Target, a T9SS C-terminal target domain-containing protein from bacteria: MASVSPNPFNPTAMISYDLPEAADVKLTVYNVAGAEVAQLVNGRRDAGSHVVAFDGSHLASGVYLYKLQAGNLTFTEKMILLK

Starting nanobody: QVQLVESGGGLVQAGGSLRLSCAASGFPNPHVAMYWYRQAPGKEREWVAAIVPYQTLARYADSVKGRFTISRDNAKNTVYLQMNSLKPEDTAVYYCNVINGKHQRMDHTYWGQGTQVTVSA

Computed backbone of the complex, before any changes:
Amino acid sequence: MASVSPNPFNPTAMISYDLPEAADVKLTVYNVAGAEVAQLVNGRRDAGSHVVAFDGSHLASGVYLYKLQAGNLTFTEKMILLK
Amino acid sequence: QVQLVESGGGLVQAGGSLRLSCAASGFPNPHVAMYWYRQAPGKEREWVAAIVPYQTLARYADSVKGRFTISRDNAKNTVYLQMNSLKPEDTAVYYCNVINGKHQRMDHTYWGQGTQVTVSA
């Protein structure tokens, strides 16, 4: 399970995610055209709650997608940068 | 060289308060988000609080909301965790953490050595 706060954000959001067990985690942000604009997590993480900041200060206002991959689980959700 | 130095832990009675500090140095970008985690004996390390240095944006785990306050002194590049109304279940080693969440492909995670907090009944 993952969530973003605040949403809309300006220019920084916190992305929270929970891991039921330790996993290799990849957390990537895309624009609406599907281009990768950030890779926030790429590595092993312990079970439990985690938080990572996303800094959108150099990006245009608009809709962004974050994709969390943890083991075999994938979660994708949108967030709104409103400068 | 990146360094994180935690301090301020100790033994305190339930209902008491402690203030933890984390002094950060050696970062190429001194404006990264800073985090507190804790690990109780026999448990997984869990997130406690986070702060973004350019904004007063802070987030807390549900178990500490209303009791703990994270803050930052940008001039000293130091983050604080004010812990009030402490309970025995807050007993843990508290770690300061920085995750370099740039727009880059790589993240880098840095941890301090931790500071012990013990809350007696």

The site is mostly β-strand. The nanobody's CDR2 covers target S5, P6, T12 and M14, its Y35 and W47 lie against the target's V51–A53 stretch, and its CDR3 hydrogen-bonds to target Q39 and N42. Numbering is sequential along each chain, with no antibody scheme. All structures and binding effects here are computed, not measured. Every change is to the nanobody, and each mutant is compared with the current lead, initially the starting sequence.

The first mutant changes R to N at position 59 in CDR2, where the arginine hydrogen-bonds to target S5 and packs against S5 and M14. The model estimates that this diminishes binding. It gives no reliable pose, but asparagine is probably too short to span both partners.

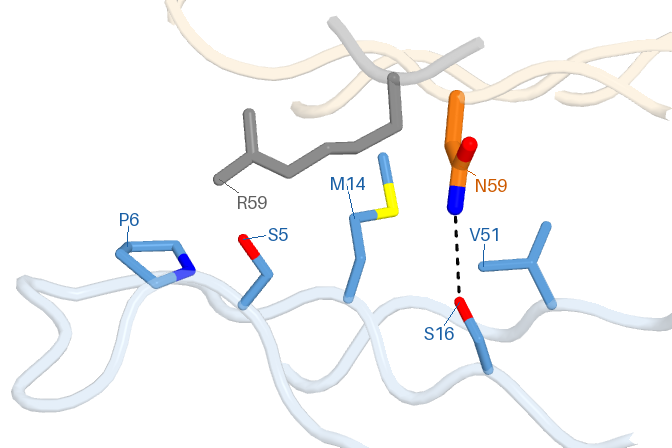
R to N at position 59 near target S5 and M14, with the old side chain gray, the new one orange and target residues blue. Dashes in these pictures mark polar contacts in a single prediction; only those that persist from model to model count as bonds in the text.

Nearby, L57 rests on target P6 and M14. When L to G is introduced at position 57, the predicted complex is weaker. Its geometry is uncertain, though glycine leaves no side chain to cover those nonpolar residues and may loosen the loop.

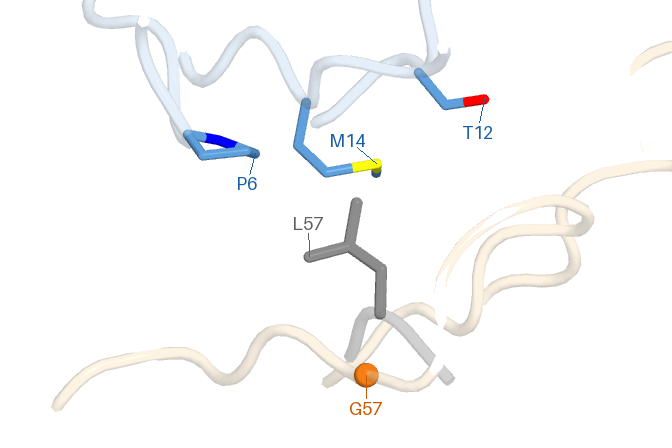
L to G at position 57, with target P6, T12 and M14.

R to I at position 59 replaces the arginine on target S5 and M14 with a branched hydrocarbon. This mutant is predicted to bind less avidly than the current lead. No dependable pose emerges. Isoleucine cannot hydrogen-bond through its side chain, which suggests that nonpolar bulk alone is insufficient here.

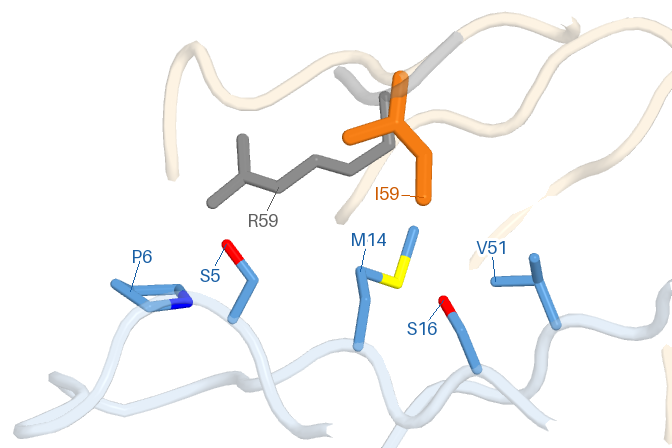
R to I at position 59, with target S5, M14 and V51.

In CDR3, I99 only grazes target V52. With I to L at position 99, predicted binding weakens. The model cannot place the mutant with confidence, and so light a contact does not explain the loss. Isoleucine's β-branching may help shape the base of the loop.

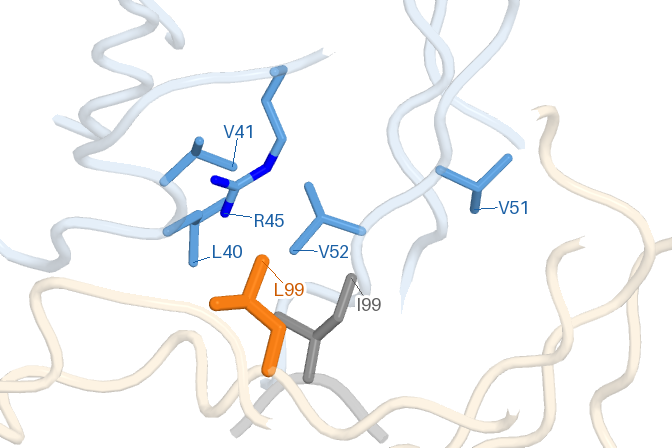
I to L at position 99, with target L40, V41 and V52.

T to D at position 109 puts a negative charge on a CDR3 residue with no consistent target contact. Per the model, this probably boosts affinity. D109 forms a salt bridge with target R45, and nanobody L57 picks up target A13. The new charge pair is the likely reason, and the mutant becomes the current lead.

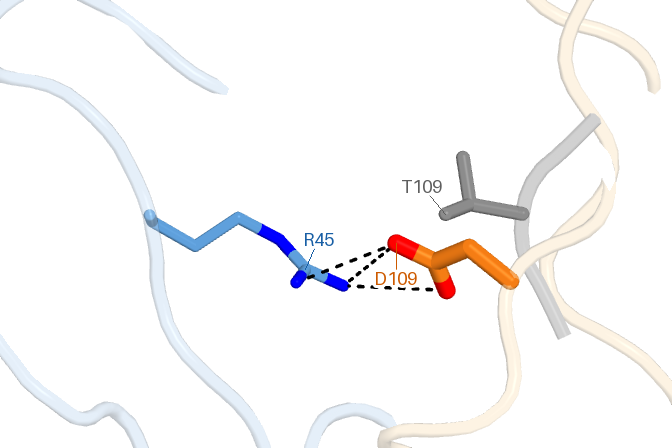
T to D at position 109, with target R45.

A to V at position 50 enlarges a CDR2 side chain that sits against target M14. The model estimates diminished binding. There is no trustworthy pose to inspect, but two extra methyl groups may crowd a spot that alanine already fills.

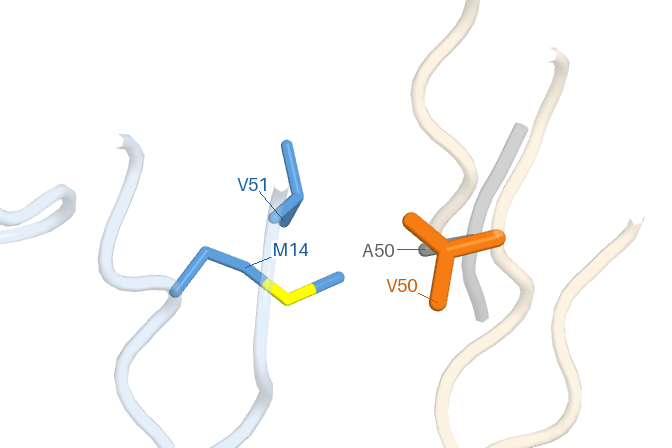
A to V at position 50, with target M14 and V51.

G101 in CDR3 has no lasting contact with the target. When G to R is introduced at position 101, the modelled complex is tighter. R101 hydrogen-bonds to the backbone of target Q39 and L40 and packs against L40. Nanobody Q104 now meets target A38 and H58 and regains its backbone bond to Q39, while nanobody Q55 loses a bond to target N10. Arginine's reach probably helps secure CDR3 along this strand, and the change is kept.

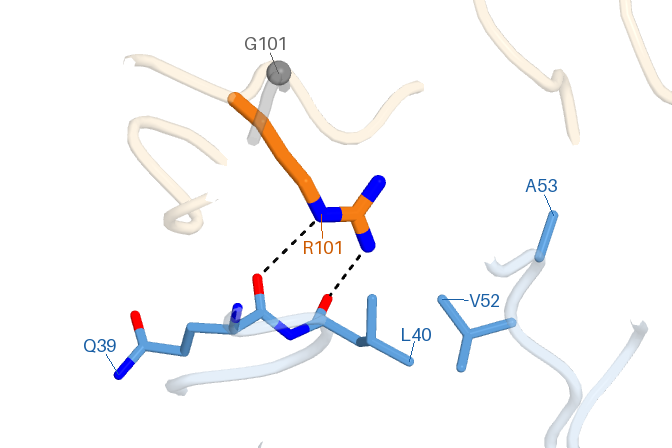
G to R at position 101, with target Q39 and L40.

Q to P at position 104 alters the CDR3 residue that touches target A38 and H58 and pairs, backbone to backbone, with Q39. This mutant is expected to bind far less avidly than the current lead. Its pose is unresolved. Proline lacks an amide hydrogen and restricts the backbone, and either could disrupt that pairing.

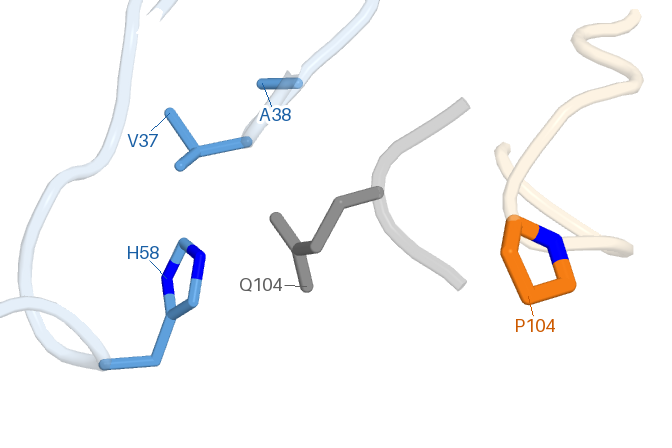
Q to P at position 104, laid onto the earlier design's pose, with target V37, A38 and H58.

I to D at position 99 puts a charge where isoleucine now brushes target L40, R45 and V52. With this change, predicted binding weakens. D99 only skims target V52 and A53. Nanobody R101 gains a bond to the target's A53 backbone, but A50 loses target M14, and L57 loses target P6 and A13. Losing isoleucine's shape may unsettle how the whole nanobody sits.

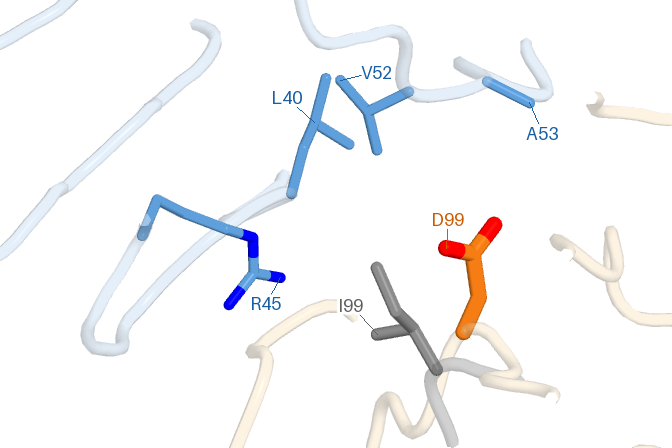
I to D at position 99, with target L40, R45, V52 and A53.

D107 in CDR3 initially bonded to the backbone of target N42 but has no stable contact in the current lead. Per the model, D to V at position 107 probably raises affinity greatly. V107 packs against target Q39, and its backbone hydrogen-bonds to Q39 and N42. Nanobody R105 adds a backbone bond to Q39, Y37 bonds to target R45, and R59 reaches target V51, while R101 gives up its contacts with target Q39 and L40. Valine favors an extended backbone, which may align CDR3 with the target strand while removing an unpaired charge. This mutant becomes the current lead.

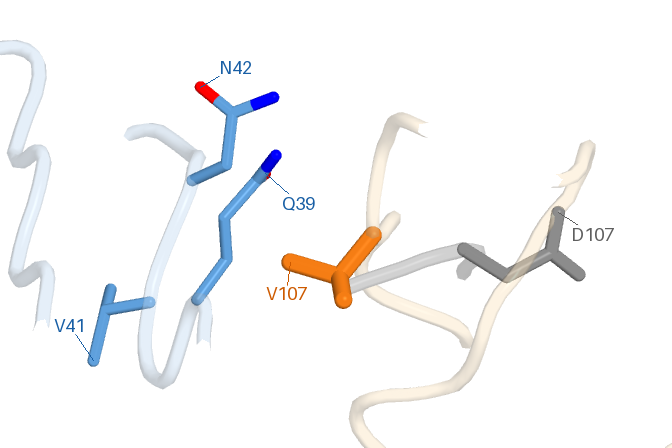
D to V at position 107, with target Q39, V41 and N42.

I to S at position 99 puts a small polar residue where isoleucine lightly touches target L40, V41, R45 and V52. The model estimates a large loss of binding. S99 holds no contact and the pose shifts: nanobody R101 and Q104 return to the target, but Y37, W47 and L57 lose target R45, H50 and M14, respectively. Since leucine and aspartate also fare worse, the position seems to need isoleucine's shape as well as its nonpolar character.

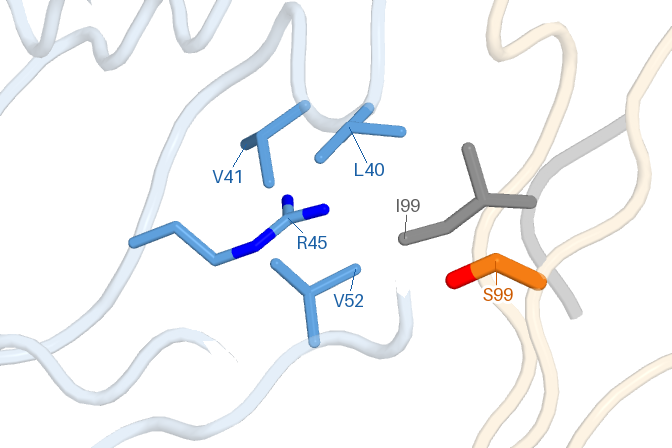
I to S at position 99, with target L40, V41, R45 and V52.

In the current lead, L57 lies on target T12 and M14. When L to I is introduced at position 57, the predicted complex is much weaker. I57 makes no sustained contact, and the nanobody moves, its Y37 trading target R45 for H50. Together with the glycine result, this suggests that leucine's reach, with its branch farther from the backbone, is what fits.

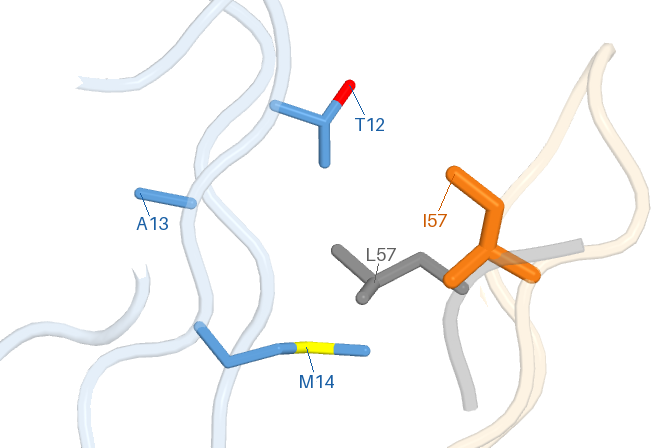
L to I at position 57, with target T12, A13 and M14.

A to G at position 58 removes a CDR2 methyl group from a residue that scarcely touches target M14. This mutant is predicted to bind far less avidly than the current lead. G58 has no regular contact, and the pose shifts, with nanobody E44 and R45 both leaving target D46. The lost contact seems too small to account for this. Glycine may instead loosen the backbone that positions L57 and R59.

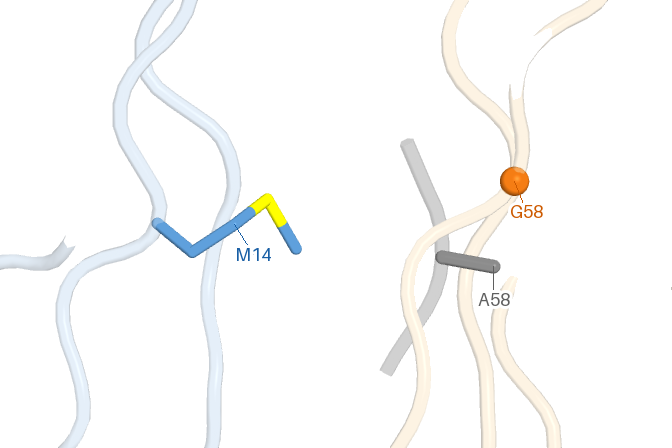
A to G at position 58, with target M14.

Y to F at position 35 removes the hydroxyl from a CDR1 residue that packs on target V52 and hydrogen-bonds to the target's A53 backbone. With this change, predicted binding weakens sharply. No credible pose is found, but because the ring remains, the missing hydrogen bond is the likely cause.

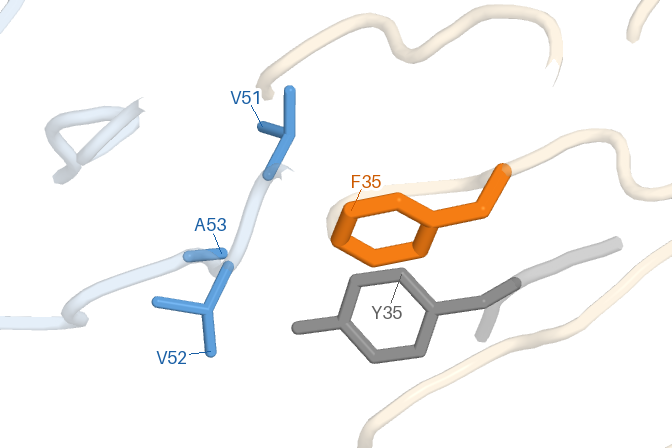
Y to F at position 35, with target V51, V52 and A53.

I to L at position 51 swaps isomers at a CDR2 residue in marginal contact with target M14. Per the model, this probably leaves affinity about the same. L51 is just as marginal, while nanobody I99 settles against target L40 and V41. The position appears to accept either shape, and the current lead keeps isoleucine.

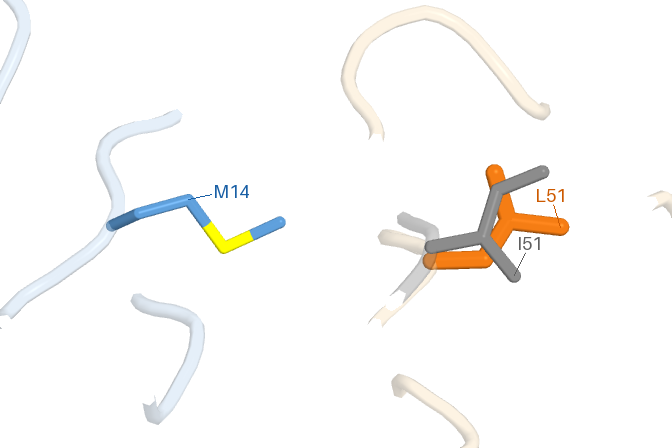
I to L at position 51, with target M14.

R to Y at position 59 replaces an arginine that now bonds to both the side chain and backbone of target S5 and packs on M14 and V51. The model estimates diminished binding. Y59 retains only M14, and the pose shifts, separating nanobody Y37 from target R45. Like asparagine and isoleucine, tyrosine apparently cannot match arginine's combination of flexible length and hydrogen-bond donors.

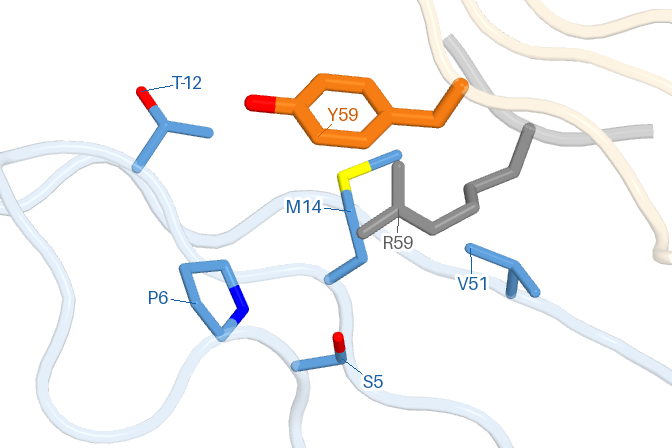
R to Y at position 59, with target S5, M14 and V51.

The best design carries T to D at position 109, G to R at position 101 and D to V at position 107. It is predicted to bind far better than the start, with a confidently modelled interface.

Final nanobody: QVQLVESGGGLVQAGGSLRLSCAASGFPNPHVAMYWYRQAPGKEREWVAAIVPYQTLARYADSVKGRFTISRDNAKNTVYLQMNSLKPEDTAVYYCNVINRKHQRMVHDYWGQGTQVTVSA

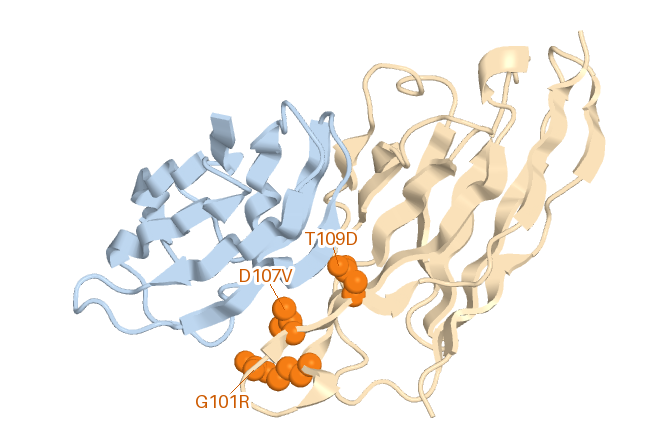
The whole final complex, with the target pale blue, the nanobody pale orange and the side chains that differ from the start as orange spheres.

The predictions favor a binder that covers target M14 closely, using a small A50, nonpolar V52 and L57, and a long R59 that also hydrogen-bonds to target S5. Along the target's V51–A53 stretch, they favor aromatic packing from W47 and Y35, with the Y35 hydroxyl available to the A53 backbone. Target R45 is best met by an acid at position 109, supported by a hydrogen bond from Y37. Target Q39 and N42 suit backbone bonds from CDR3, with valine preferred over aspartate at position 107. R101 helps when introduced, but its contacts do not persist, so its value in the final design is uncertain.

The predictions argue against extra bulk at position 50, glycine at 57 or 58, proline at 104, and the tested replacements for R59 and I99. Even conservative changes, such as L to I at position 57 or Y to F at position 35, carry a large predicted cost, and lightly touching residues such as A58 and I99 should not be assumed free to change.